User: How can a small protein cover a site that mixes greasy helix surfaces, charged side chains and a strand whose backbone offers hydrogen bonds? The target is nicotinate-nucleotide pyrophosphorylase [carboxylating] from Enterobacteriaceae.

Target sequence: MPPRRYNPDTRRDELLERINLDIPGAVAQALREDLGGTVDANNDITAKLLPENSRSHATVITRENGVFCGKRWVEEVFIQLAGDDVTIIWHVDDGDVINANQSLFELEGPSRVLLTGRTHCA

Starting minibinder: SSLEVDGLAIVFSPNDDPSLLSLAAEAFASFYKRERRAKKNGKLSRAARLFQLHNRLVSSNEGPTDEDEEEAAEILED

Advisor: The 78-residue binder pairs its second strand with the target's strand, lays helices 1 and 3 against hydrophobic residues around target W73, and adds salt bridges. All structures and binding effects here are model predictions, untested by experiment.

User: I'll name replacements on the binder and their contacts on the target, comparing each design with the parent sequence, the best so far. What about L21F and H54I? L21 in helix 1 touches S56, H57, V86 and L107; H54 in helix 3 hydrogen-bonds to W73.

Advisor: The design scores below the parent sequence. F21 reaches A58 and L114 but leaves V86, while I54 cannot hydrogen-bond to W73. Either loss could be responsible.

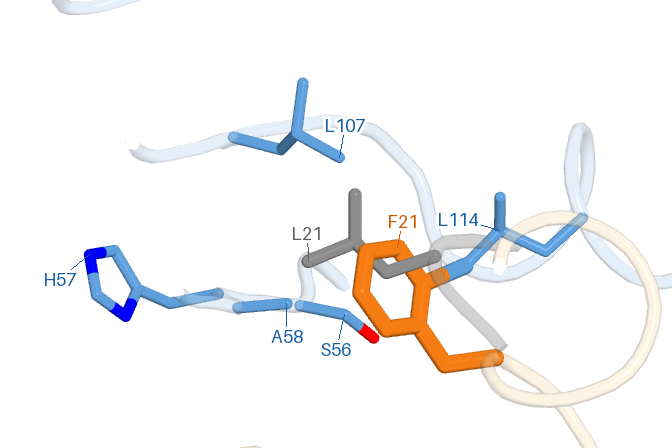
L21F by target S56, H57, A58, L107 and L114, with the old side chain gray, the new orange and the target blue. The close-ups each come from a single predicted structure, whose polar contacts are dashed; the text follows the consensus of the predictions, so the two can differ.

User: And A24H, R34K and V58F? A24 touches F78 and L81, loop residue R34 pairs with E33 and D34, and V58 meets D94.

Advisor: Predicted binding is reduced. The binder shifts, and although F58 adds C69 and G95, H24 leaves its hydrophobic patch and K34 holds neither salt bridge. Positive charge alone seems insufficient there.

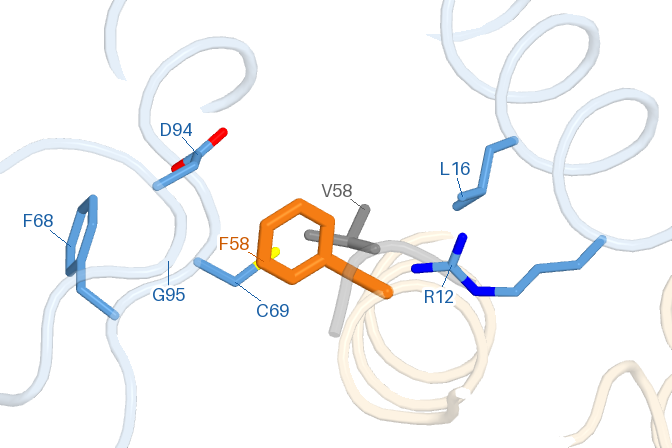
V58F near target R12, C69, D94 and G95.

User: What of L21Y with L57G? L21 sits against V86 and L107, and L57 in helix 3 against L15 and L16.

Advisor: This design scores far below the parent sequence, with no reliable placement. Tyrosine may crowd its site, while glycine removes a greasy side chain and may loosen the helix.

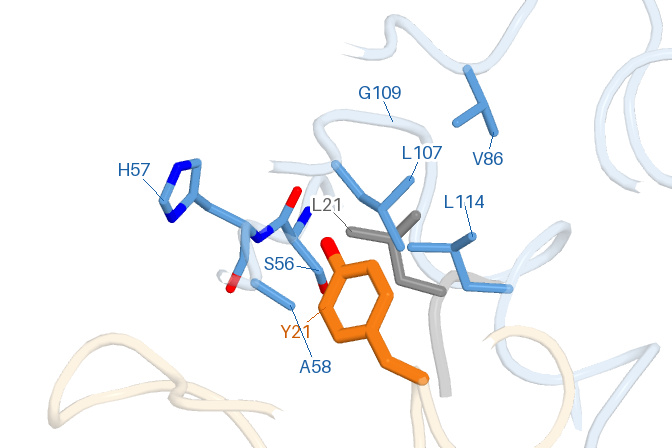
L21Y among target S56, H57, V86 and L107.

User: How about F28V, F51Y and H54K? F28 in helix 1 touches V74, V77 and F78; the other two contact W73.

Advisor: It is predicted to bind far worse. The pose is too uncertain to read, but a smaller side chain and a new charge plausibly suit this hydrophobic surface poorly.

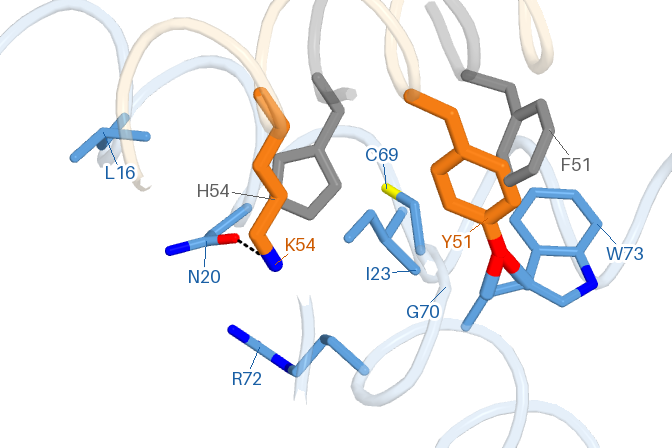
H54K and F51Y near target C69, G70 and W73.

User: Next are P18Y, L50Y and E62D. Binder L50 rests on I19, D22 and W73, while loop residues P18 and E62 graze S56 and R12, respectively.

Advisor: Predicted binding is reduced. Y50 gains a hydrogen bond to D22, but Y18 finds no lasting partner and binder S60 loses its backbone bond to R12, which may outweigh the gain.

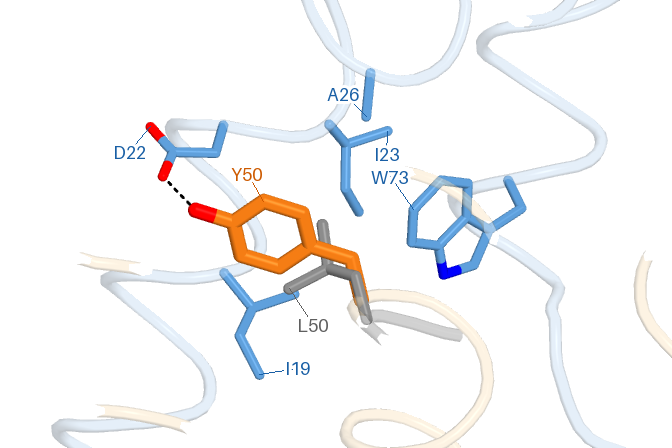
L50Y beside target I19, D22, A26 and W73.

User: What about A9Y, F31K and F51M? A9 pairs with the I61 backbone, F31 covers A30, W73 and V77, and F51 touches W73.

Advisor: Predicted binding is essentially unchanged, so the parent sequence stays. In a shifted pose, Y9 adds packing against I61, M51 keeps W73, and K31 trades hydrophobic contact for a D34 salt bridge. These may cancel out.

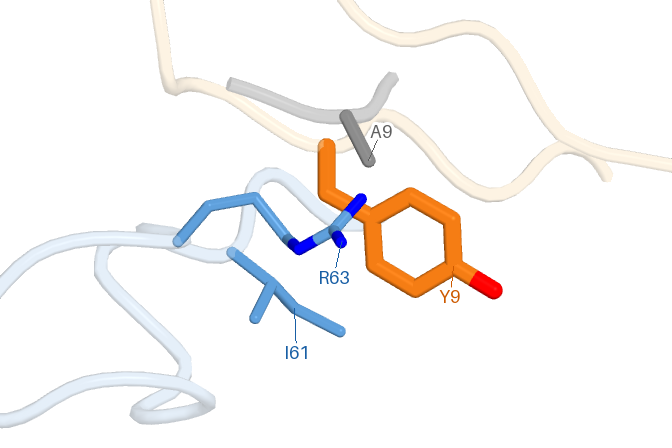
A9Y with target I61 and R63.

User: And F31L, R34H and L50F? Binder F31 and L50 both touch W73, and R34 bridges E33 and D34.

Advisor: This scores below the parent sequence. The pose moves and F50 adds I23, but L31 retains only W73 and H34 loses the salt bridges, probably because histidine is short and mostly neutral.

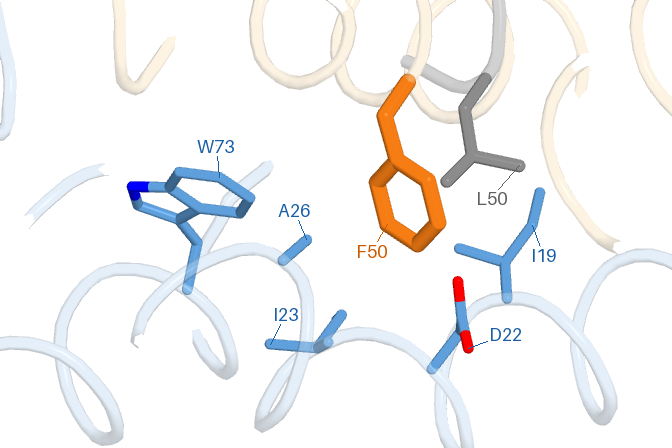
L50F against target I19, D22, I23 and W73.

User: How do D16N, F31Y and P64Y fare? D16 brushes R55 and S56, F31 covers A30, W73 and V77, and loop residue P64 meets R11, R12 and L15.

Advisor: The design is predicted to bind worse. N16 bonds to the H57 backbone, but Y31 keeps only A30, and binder Y64, V58 and S60 all lose R12. Proline's rigidity may help position that loop.

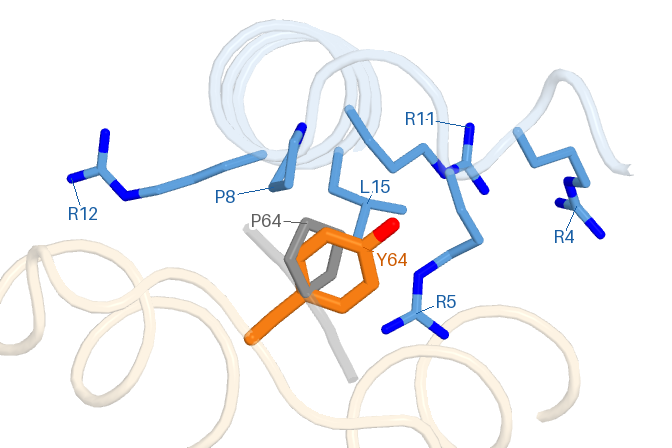
P64Y near target R11, R12 and L15.

User: What about E4Q, F12L and A47L? E4 pairs with R63, F12 touches A58, and A47 touches A26.

Advisor: It scores about level with the parent sequence, which is kept. Both leucines preserve the old contacts. Neutral Q4 gives up the salt bridge, suggesting that pair contributes little here.

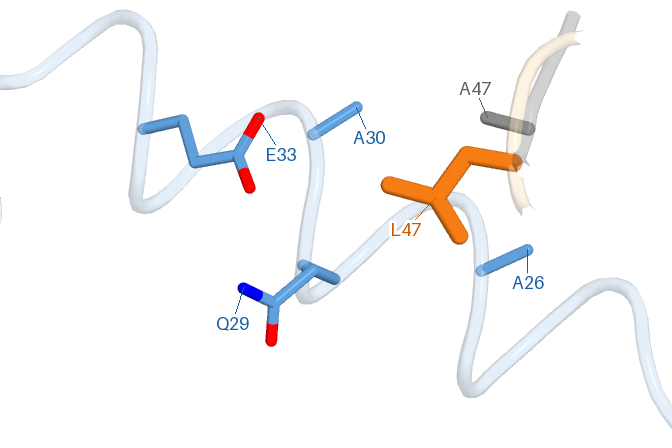
A47L by target A26, Q29 and A30.

User: And S13L, F51L and H54M? S13 pairs with the H57 backbone, while F51 and H54 hold W73.

Advisor: Predicted binding is reduced. L13 and L51 keep their partners. M54 spreads over L16, I19, I23 and C69 but leaves W73, and backbone bonds to target R12 disappear. Extra grease apparently fails to compensate.

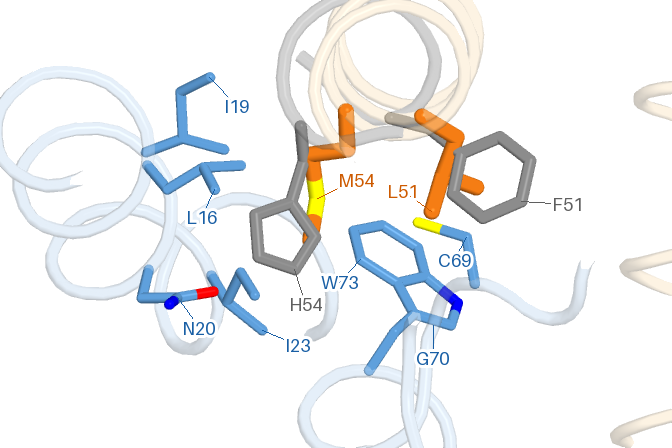
H54M and F51L among target I19, I23, C69 and W73.

User: What of G7P, A27L and A73S? Loop residue G7 bonds to the R63 backbone, A27 in helix 1 touches L35 and L81, and A73 has no regular partner.

Advisor: This design scores above the parent sequence and takes its place. P7 keeps the backbone bond, S73 stays free, and the pose shifts, with L27 reaching target L115 and R118. A stiffer loop or the larger hydrophobic side chain could explain it.

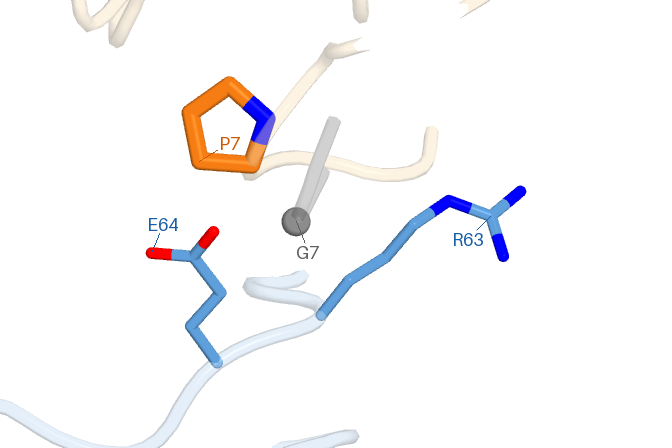
G7P beside target R63 and E64.

User: From there, what about E26Q, L27A and F51V? E26 hydrogen-bonds to T46, L27 touches L115 and R118, and F51 covers C69 and W73.

Advisor: Predicted binding is greatly reduced. Q26 detaches, A27 meets only L35, and although V51 keeps its partners, binder H54 loses its W73 bond as the pose shifts. The smaller side chains may support both helices poorly.

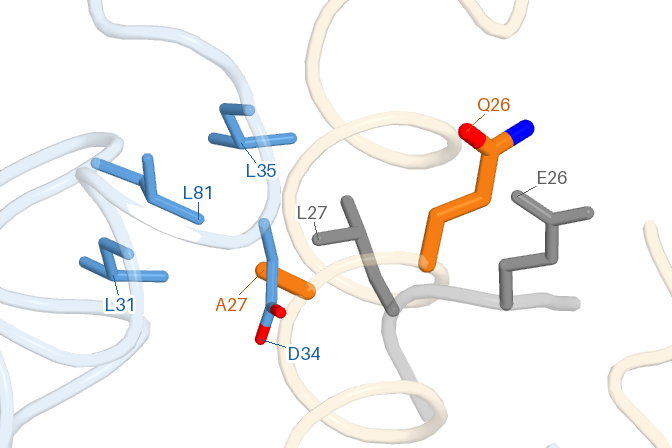
L27A and E26Q near target L31, D34, L35 and L81.

User: And L23K, L27I and Y32A, all in helix 1? L23 touches target L50, L114 and L115, L27 meets L115 and R118, and Y32 bonds to the C69 backbone.

Advisor: The design scores below the parent sequence. None of the new residues holds a contact, so lost packing and the missing hydroxyl are both plausible causes.

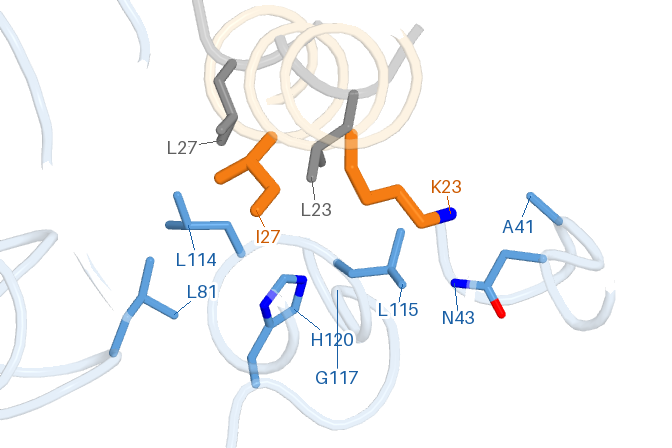
L23K and L27I near target L81, L114 and L115.

User: How about P7S, L20I and A24S? P7 bonds to R63, L20 touches target L50, and A24 now lacks a stable partner.

Advisor: Predicted binding is about unchanged, and the parent sequence stays. S7 keeps the backbone bond and adds E64, I20 keeps its partner, and S24 meets L107. Largely preserved contacts probably explain the tie.

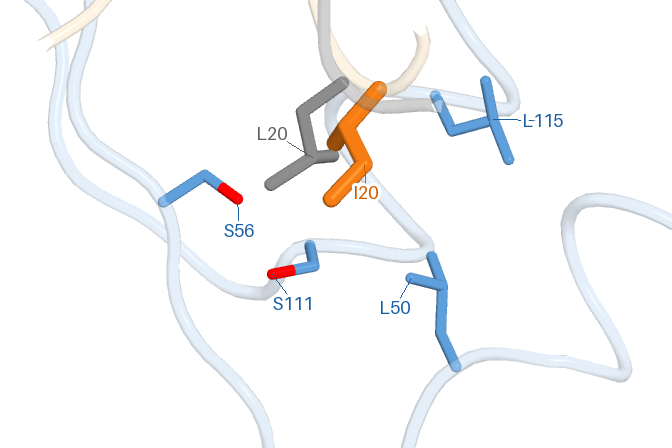
L20I by target L50, S56, S111 and L115.

User: What about L20I with L23R and A24G? L20 and L23 share target L50, L23 also touches L114 and L115, and A24 is free.

Advisor: Predicted binding is improved, making this the parent sequence. R23 lies against L35, while I20 and G24 only skim F78 and L81. Binder L21 regains V86 and L107, so helix 1 may seat better, though no single replacement can be credited.

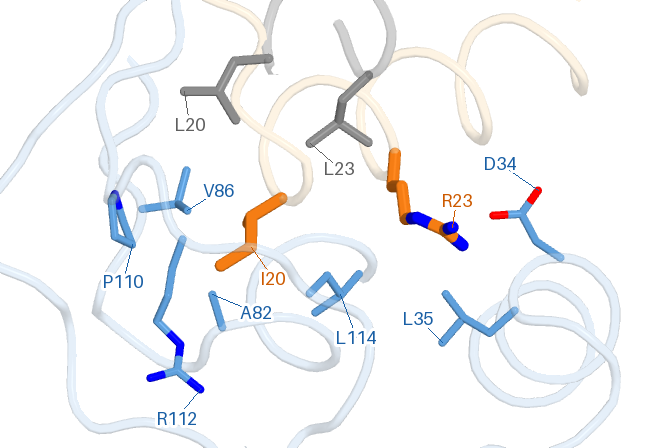
L20I and L23R near target D34, L35, A82 and V86.

User: And P18V with F51I? P18 now touches S56 and S111, and F51 covers C69 and W73.

Advisor: This scores far below the parent sequence. V18 loses contact, I51 keeps only W73, and binder L27 leaves A30 and L31. Branched side chains may substitute poorly for the rigid proline or the flat ring.

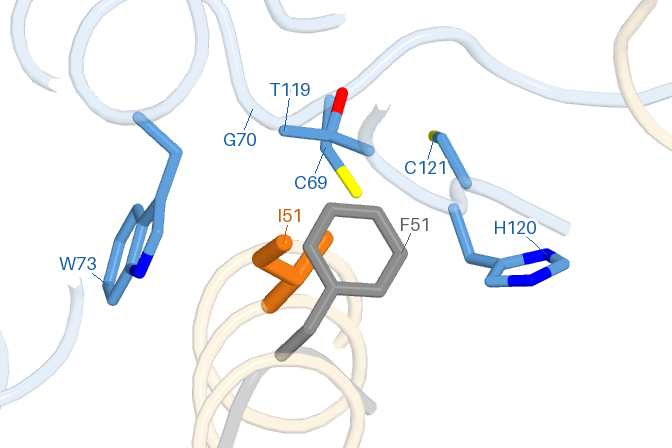
F51I beside target C69, G70 and W73.

User: What of I20Y, F28V and F51M? I20 skims L81 and its neighbours, F28 sits among F68, G70, W73, V74 and F105, and F51 covers C69 and W73.

Advisor: It is predicted to bind far worse. Y20 finds L114 and M51 touches G70 and W73, but V28 retains only V74. An underfilled aromatic pocket is a likely contributor.

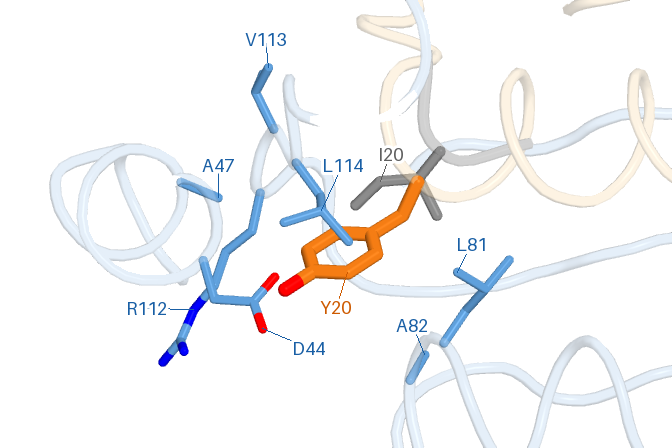
I20Y near target L81, A82, R112 and L114.

User: How do A9Y, R23S and F28H fare? A9 pairs with I61, R23 touches L35, and F28 fills that pocket.

Advisor: Predicted binding is reduced. The binder shifts and all three positions lose their contacts. Y9 is tolerated in an earlier design, so suspicion falls more on polar H28 or short S23.

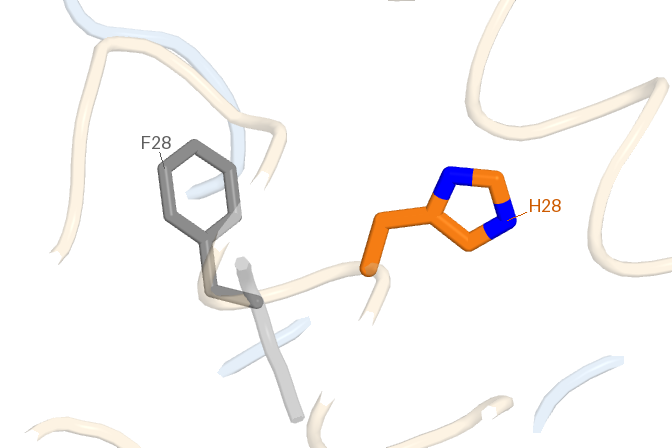
F28H, with no target residue close enough to draw.

User: And A9R with A72L? A9 pairs with I61 and touches R63; A72 in helix 4 grazes L15.

Advisor: The design scores above the parent sequence, and both replacements carry forward. R9 keeps the backbone bond and lies along I61 and R63, L72 covers L15, R18 and I19, and binder E4 and D6 form salt bridges with R63. Longer side chains probably fill unused space at either site.

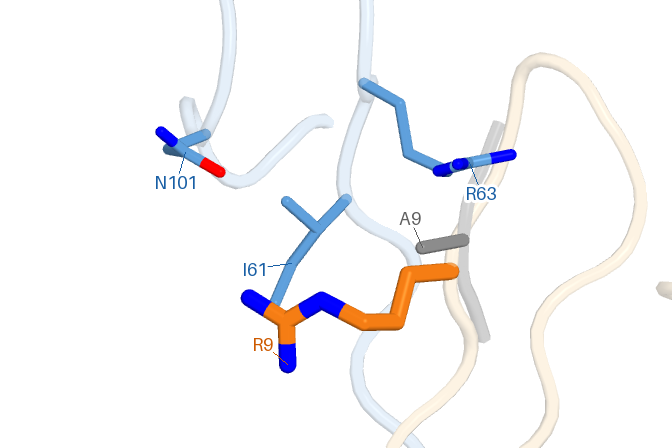
A9R with target I61, R63 and N101.

User: Which design is best overall, and what does this target want?

Advisor: That last design, carrying G7P, A9R, L20I, L23R, A24G, A27L, A72L and A73S, is predicted to bind far better than the start, with a confidently modelled interface.

Final sequence: SSLEVDPLRIVFSPNDDPSILSRGAELFASFYKRERRAKKNGKLSRAARLFQLHNRLVSSNEGPTDEDEEELSEILED

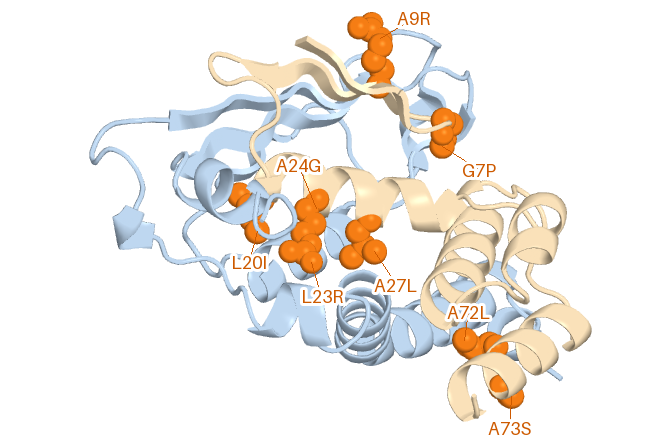
The final complex, target pale blue and binder pale orange, with side chains that differ from the start as orange spheres.

The predictions favor backbone pairing through binder positions 7, 9, 11 and 13, with room for different side chains at 7 and 9. They favor a hydrophobic centre, with binder F28 and F51 around target W73, H54 hydrogen-bonding to it, and leucines at 21, 27 and 50. Binder L57, P64 and L72 cover the helix around target L15, while R23, R46 and E69 meet opposite charges on target D34, D22 and R11.

They disfavor a small or polar residue at binder position 28, valine or isoleucine at 51, aromatic rings at 21 or 50, and replacing P18, R34 or H54. Because every design combines replacements, each of these preferences remains an inference.